Nanobody mutations at the N-terminal surface of a bacterial Bro-N domain-containing protein

The binder covered a surface formed by the target's N-terminal helix, the strand that follows it and nearby aromatic side chains. The target was a bacterial Bro-N domain-containing protein, possibly a single domain of it, and the binder was a 124-residue nanobody. All structures and effects on binding were predicted computationally, and none was measured.

Target sequence: MTQQNAIKIFEEKKVRTVWDSETEEWYFSIVDVIAVLTDSDNPRRYWSDLKRKLSKEGSQLYAKIVQLKMPSGDGKYYKTDVATTEQLFRLIQSFLSL

Starting nanobody: QVQLVESGGGLVQTGDSLRLSCAASGRTSSIYAMGWFRQAPGKERELVAAIDWSDGSTYYADFAKGRFTISRDNAKNMLYLRMSSLKPEDTAVYYCAAAASGFEGGYLVLKTYWGQGTQVTVSS

Here is the predicted structure of the unmutated complex.
């Protein structure tokens, strides 16, 4: 555990979620998860770069990523890349390979 | 939903050892990290040591390395800080902290819960 990671553990954070009653699954904003799990100062760019890498590799994980409308800081809803817990687990393995 | 109660503080002399304890209750299954902070008069609260609940990795501030040991008892939901070779500069209120997750209003929220603190005073 690094010093920066240790300090960040105790910073309060929020991750946007939505419950889908048809699939009975929670979906999570991927950018919000990246902000929590990485040291990146720019989680949106981190995700954009990771998407590009996954797309170039022909990853089935990239092909299954969906968008849902989620609220932002201005209160308006925007299409946001989301993932289930299973998809997040696979994405975390991709984070470690970068 | 997570409550933390510290104990074990007190007045000791330079060179003494002391063990702080923190009992966690409530929604303890949501805890993903715990740690100890301290705050001396006129200073900002600072991280002393932390432990990651998922892999058990630890962190120590430079002033704590070699003198302090963080440990846990998962079965009892207890966190400990063993402090040895205490110095007057270690005088502070020591706080237990728990990082925990929960769902609130369409968000996964990562919150930090704090105990009320235990005073450690090291006399020369």
């Amino acid at each position: 555990m690094t010093q920066q990671n240790a300090i960040k553990i105790f910073e309060e954070k929020k991750v946007r979620t939505v419950w889908d009653s048809e699939t009975e699954e929670w979906y999570f904003s991927i950018v919000d998860v990246i902000a929590v799990l990485t040291d990146s100062d720019n989680p949106r760019r981190y995700w954009s770069d990771l998407k590009r890498k996954l797309s170039k590799e022909g990853s089935q994980l990239y092909a299954k990523i969906v968008q849902l409308k989620m609220p932002s800081g201005d209160g308006k809803y925007y299409k946001t890349d989301v993932a289930t817990t299973e998809q997040l687990f696979r994405l975390i393995q991709s984070f470690l390979s970068l | 939903q997570v409550q933390l109660v510290e104990s074990g503080g007190g007045l000791v002399q330079t060179g003494d050892s002391l063990r702080l304890s923190c009992a966690a209750s409530g929604r303890t299954s949501s805890i993903y990290a715990m740690g100890w902070f301290r705050q001396a008069p006129g200073k900002e609260r600072e991280l002393v040591a932390a432990i990651d609940w998922s892999d058990g990795s630890t962190y120590y501030a430079d002033f704590a390395k070699g003198r302090f040991t963080i440990s846990r008892d998962n079965a009892k939901n207890m966190l400990y800080l063993r402090m040895s070779s205490l110095k007057p500069e270690d005088t502070a209120v020591y706080y237990c902290a728990a990082a925990a997750s929960g769902f609130e209003g369409g968000y996964l929220v990562l919150k930090t819960y704090w105990g009320q603190g235990t005073q450690v005073t090291v006399s020369s």

Residues are numbered sequentially along each chain, without an antibody numbering scheme, and all mutations were in the binder. At the start, binder F37, A50, A97, A99 and T112 surrounded F10 of the target helix. Binder CDR3 residues 106 to 110 ran alongside the target strand, forming backbone hydrogen bonds with K13, V15 and T17. Each design was made from, and compared with, the best sequence so far, called the working design.

1. A33L/S57E/L108I was predicted to impair binding severely. Binder A33 in CDR1 had packed against target I9, and S57 in CDR2 had grazed target M1. In CDR3, L108 had paired with the target V15 backbone and rested on F28. No reliable binding pose emerged, and the loss could not be assigned to any one mutation.

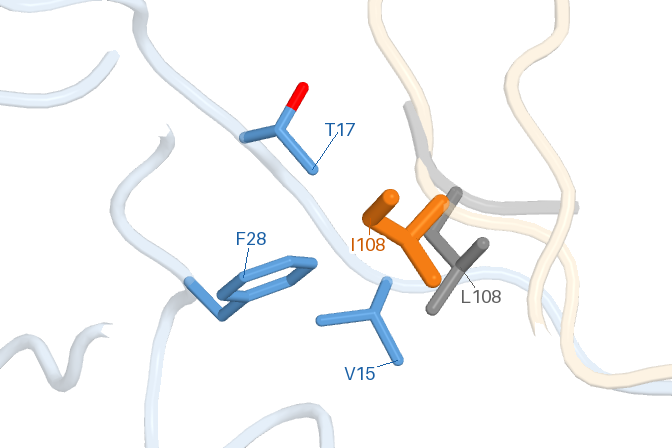
L108I beside target V15, T17 and F28, with the old side chain in gray, the new one in orange and target residues in blue. Dashes in these pictures mark polar contacts in a single prediction; the text counts only contacts that most of the models share.

2. With S57T/Y59E/L108M, predicted affinity decreased, and the pose was again uncertain. Binder Y59 in CDR2 had covered target M1, T2, Q3 and A6. Glutamate replaced that ring with a charged group, but the mutations near target M1 and F28 may also have contributed.

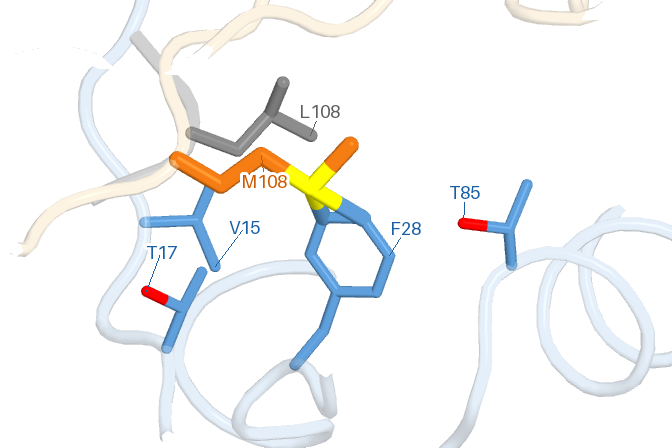
L108M with target V15, T17, F28 and T85.

3. Predicted affinity fell sharply with S57G/Y107L. Binder S57 had made little contact, whereas Y107 in CDR3 had lain across target K14, V15 and R16. An aromatic ring can pack along lysine and arginine side chains, so its removal was a plausible cause. However, the complex could not be modelled with confidence, and glycine may also have loosened CDR2.

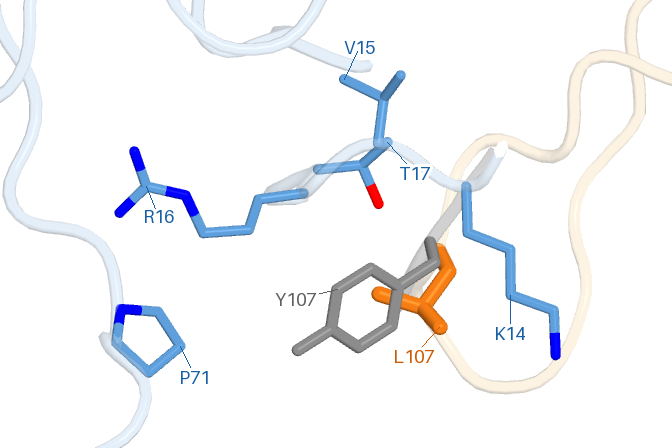
Y107L with target K14, V15, R16, T17 and P71.

4. The single mutation Y59W was predicted to impair binding. Tryptophan kept an aromatic side chain at the binder position facing target M1, T2, Q3 and A6, but no dependable pose was obtained. The larger ring may have been hard to accommodate at the start of the target helix.

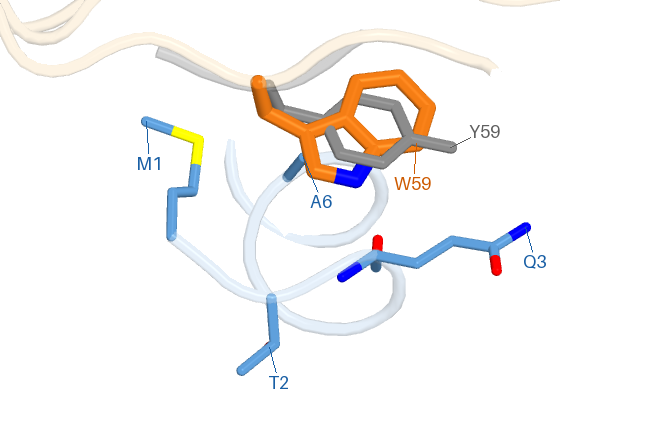
Y59W, laid onto the earlier design's pose, with target M1, T2, Q3 and A6.

5. L110R caused a large decrease in predicted affinity. Binder L110 in CDR3 had paired with the target K13 backbone and packed against K13 and V36. The variant's placement was uncertain, but a positive charge probably suited this partly hydrophobic site, next to a lysine, poorly.

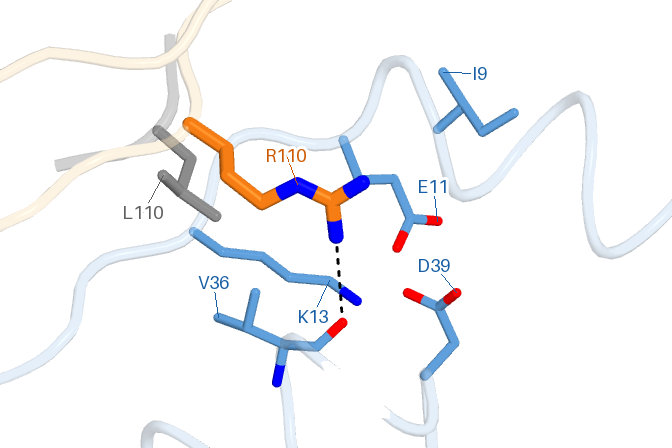
L110R with target I9, E11, K13, V36 and D39.

6. Y32T/M34W/G106L was predicted to impair binding strongly. In CDR1, binder Y32 and M34 had only brushed target I9 and F10, respectively, while G106 in CDR3 had hydrogen-bonded to target T17. Position 34 usually points into the nanobody core, where tryptophan could be disruptive. With three mutations and no trustworthy pose, the cause remained open.

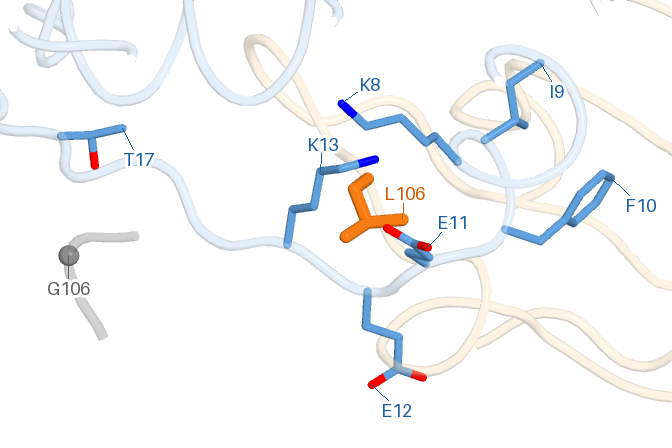
G106L, laid onto the earlier design's pose, with target residues including I9, F10, K13 and T17.

7. Y59H lowered predicted affinity. Binder H59 gained a hydrogen bond to target Q3 and still packed against Q3 and A6, but lost the tyrosine's contacts with M1 and T2. The new bond evidently did not make histidine a better fit, perhaps because an exposed hydrogen bond competes with water.

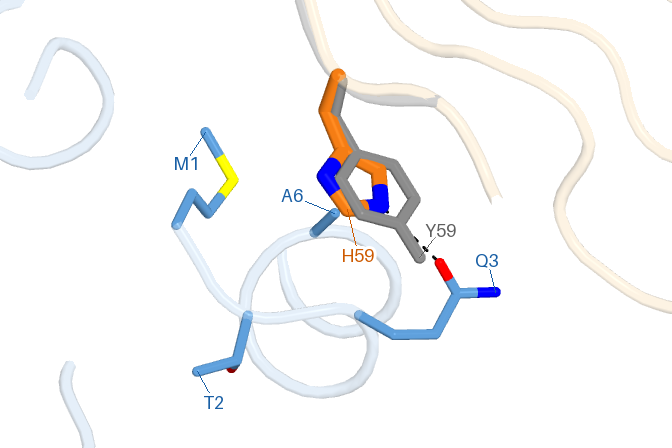
Y59H, with the old binder laid onto the new pose, beside target M1, T2, Q3 and A6.

8. Predicted affinity also decreased with F103L. Binder F103 in CDR3 had packed against target T17, W26 and F28. The leucine variant gave no well-defined complex, suggesting that a flat ring suited this aromatic patch better than a branched aliphatic side chain.

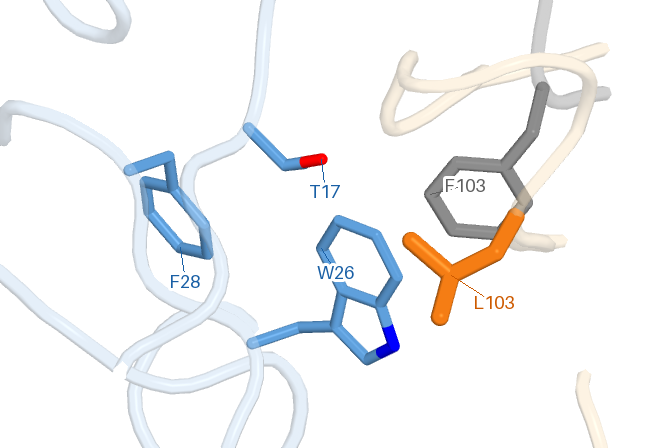
F103L with target T17, W26 and F28.

9. L108Y was predicted to improve binding. Like leucine, binder Y108 paired with the target V15 backbone and packed against F28. Elsewhere, the backbone of binder T112 gained a hydrogen bond to target E12. Tyrosine may have offered F28 a better-matched aromatic surface and helped seat CDR3 along the strand. This variant became the working design.

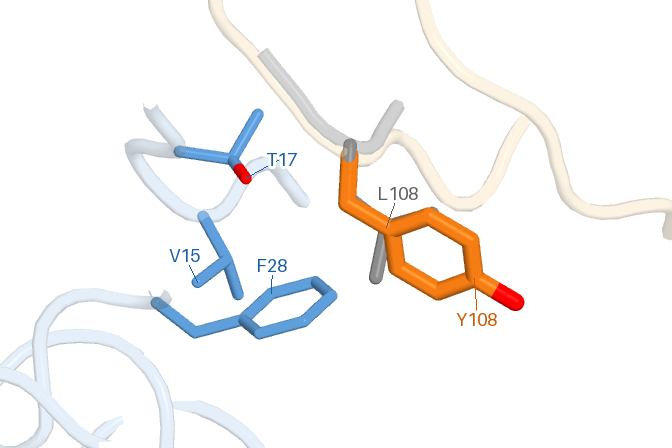
L108Y with target V15, T17 and F28.

10. Predicted affinity rose with Y59A/G106N. Binder A59 touched only target M1, giving up T2, Q3 and A6, while N106 kept the backbone pairing with target T17. Binder L47 also lost its contact with target A6, and Y107 lost its contact with target V15. These losses did not explain the gain, and this comparison did not separate the mutations. Both were carried forward.

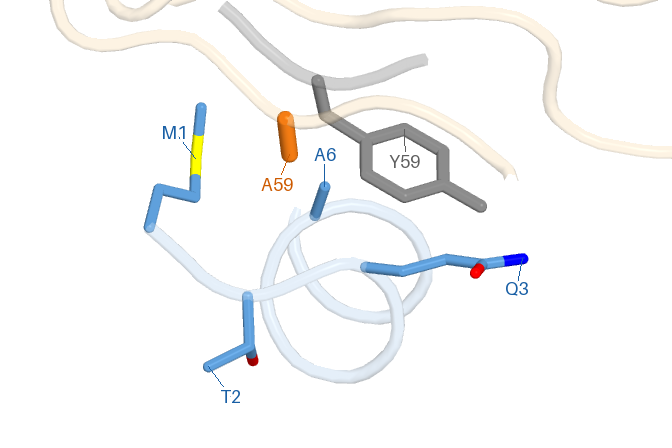
Y59A with target M1, T2, Q3 and A6.

11. A99V was predicted to impair binding. Binder A99 in CDR3 had packed against target F10. Valine reached I9 as well, and binder V109 gained contact with target K14. Despite the added packing, the branched side chain may have crowded the pocket around F10.

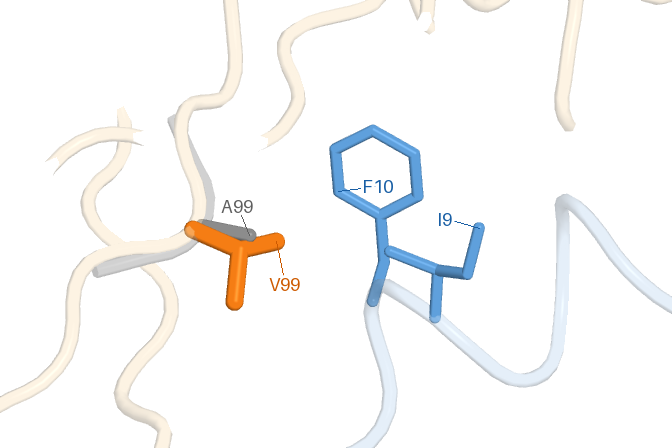
A99V with target I9 and F10.

12. With A33E/I51V/F103T, predicted affinity fell steeply. Binder A33 had by then only skimmed target I9 and F10, whereas E33 packed against both and M1, placing an acidic side chain among hydrophobic ones. Position 51 in CDR2 remained marginal to target M1. Binder T103 kept none of the phenylalanine's steady contacts with target T17, W26 and F28. Either the new charge or the lost ring could have been costly.

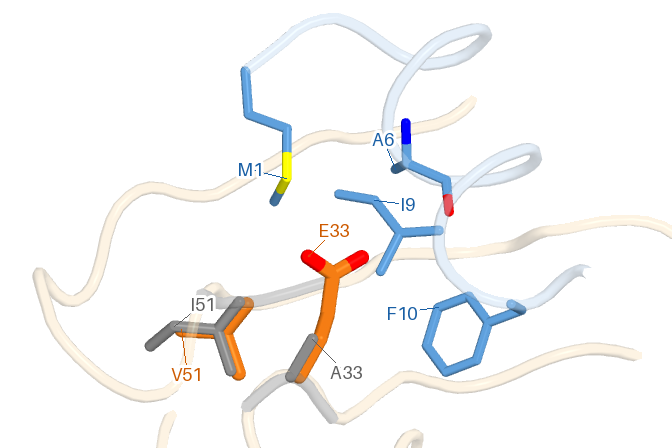
A33E and I51V with target M1, A6, I9 and F10.

13. The reversion A59Y decreased predicted affinity. Tyrosine regained target T2, Q3 and A6, and binder L47 again touched target A6. Because N106 was retained, this comparison isolated a preference for alanine in this background. A ring here may have constrained how the helix settled, although the histidine result in design 7 showed that reducing size did not always help.

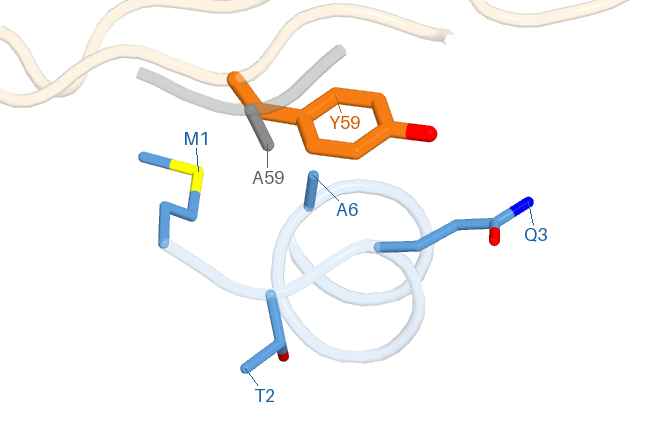
A59Y with target M1, T2, Q3 and A6.

14. G105R/N106M/Y107H was predicted to impair binding greatly. These adjacent CDR3 positions had respectively grazed target T17, paired with its backbone, and packed against target K14 and R16. No reliable pose was found. Arginine added positive charge near a basic strand and, as in design 3, binder Y107 was lost, but neither effect was isolated.

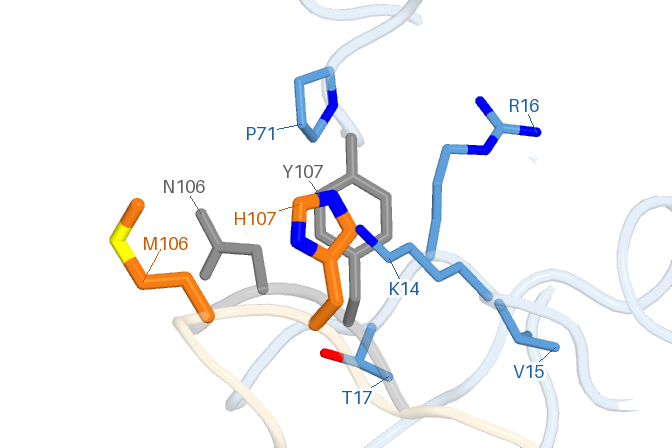
Y107H and N106M with target K14, V15, R16, T17 and P71.

15. A large fall in predicted affinity followed A99Q/N106G/Y108L. Binder Q99 packed against target I9 and F10 and hydrogen-bonded to the backbone of I9 and E11. Binder G106 added hydrogen bonding to target T17, and Y107 regained target V15. However, binder L108 kept its backbone pairing without packing against target F28, and the bond from binder T112 to target E12 disappeared. The result was consistent with designs 9 and 11, which had favored tyrosine at 108 and alanine at 99.

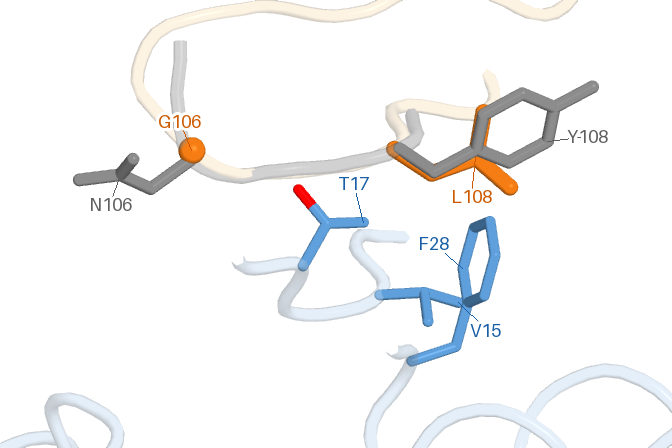
Y108L and N106G with target V15, T17 and F28.

16. Predicted affinity increased with F103H/L110W/T112K, all in CDR3. Binder H103 kept target W26 and F28 but lost T17. Binder W110 retained the backbone pairing with target K13 and extended its packing to K14 and V15. Binder K112 lost the threonine's hydrogen bond to the target F10 backbone, but still touched F10, kept its backbone bond to E12 and now packed against E12 too. Binder Y32 also gained a hydrogen bond to the target I9 backbone, and binder N106 reached target P71. Broader strand coverage and a positive charge near glutamate were plausible contributions, and all three mutations entered the working design.

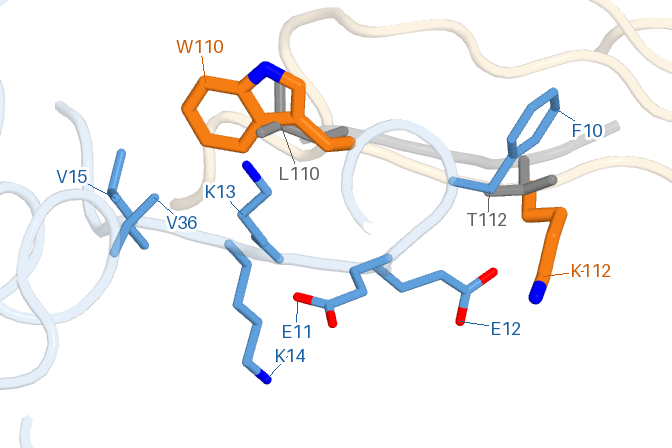
L110W and T112K with target F10, E11, E12, K13, K14, V15 and V36.

17. Reverting H103F was predicted to impair binding severely. Binder H103 had rested on target W26 and F28, and with phenylalanine the complex could no longer be placed confidently. Histidine therefore mattered alongside W110 and K112, even though earlier designs had accommodated phenylalanine. Its smaller, more polar ring may have fitted the altered loop better.

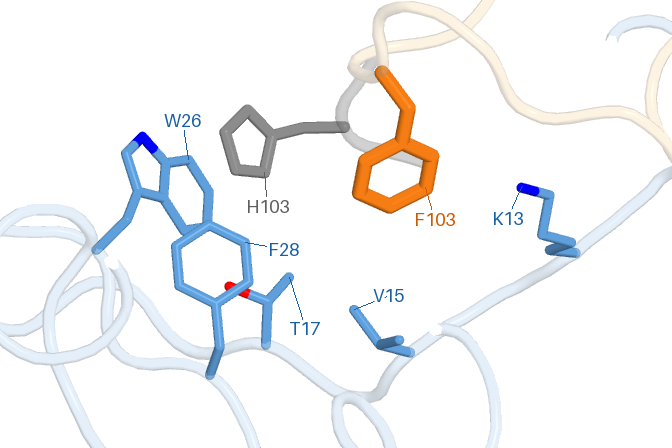
H103F, laid onto the earlier design's pose, with target K13, V15, T17, W26 and F28.

18. Predicted affinity fell with Y108I. Isoleucine kept the pairing with target V15 and the packing against F28, and also touched T17. Binder N106 gained hydrogen bonding to target T17 but lost P71, while binder H103 lost target F28. Tyrosine thus appeared to help position its CDR3 neighbors as well as contacting the target itself.

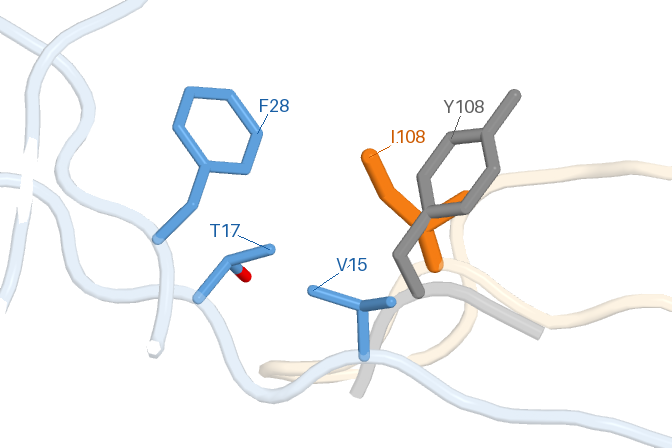
Y108I with target V15, T17 and F28.

19. N106D left predicted affinity essentially unchanged. Binder D106 preserved both the backbone pairing with target T17 and the packing against P71, suggesting that the site did not distinguish an amide from a similarly sized acid. The working design kept N106.

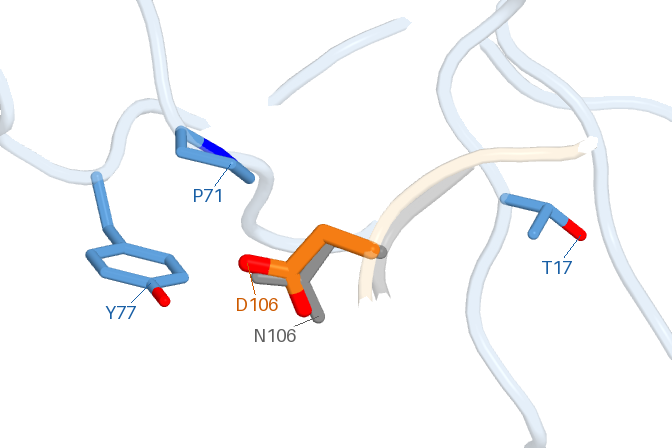
N106D with target T17, P71 and Y77.

The best sequence overall was design 16, which carried Y59A/F103H/G106N/L108Y/L110W/T112K. Its interface was modelled with confidence, and its predicted binding was much better than that of the starting nanobody.

Final nanobody: QVQLVESGGGLVQTGDSLRLSCAASGRTSSIYAMGWFRQAPGKERELVAAIDWSDGSTAYADFAKGRFTISRDNAKNMLYLRMSSLKPEDTAVYYCAAAASGHEGNYYVWKKYWGQGTQVTVSS

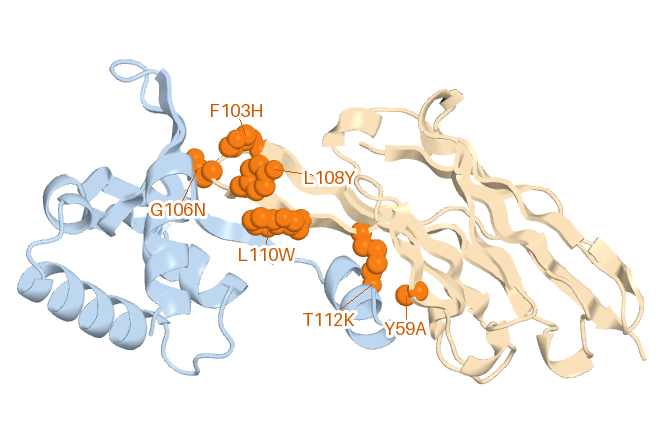
The final complex, with the target in pale blue, the binder in pale orange and side chains that differ from the start as orange spheres.

The predictions favored a binder that enclosed target F10 and paired its CDR3 backbone with target K13, V15 and T17. Binder F37, A50, A97 and A99 lined the F10 pocket, with alanine preferred over valine at 99. Against target W26 and F28, the favored side chains were rings: histidine at binder 103, in the final background, and tyrosine at 108. Binder Y107 covered target K14 and R16, and either asparagine or aspartate served at 106, beside target T17 and P71. Tryptophan at binder 110 over target K13 to V15 and lysine at 112 beside target E12 were favored as part of a set, without being tested singly.

The predictions argued against large rings at binder 59, where alanine served best, and against extra bulk at 99, leucine at 103, leucine or isoleucine at 108, and arginine at 110. Added contacts alone were a poor guide, since several designs gained them while predicted affinity fell.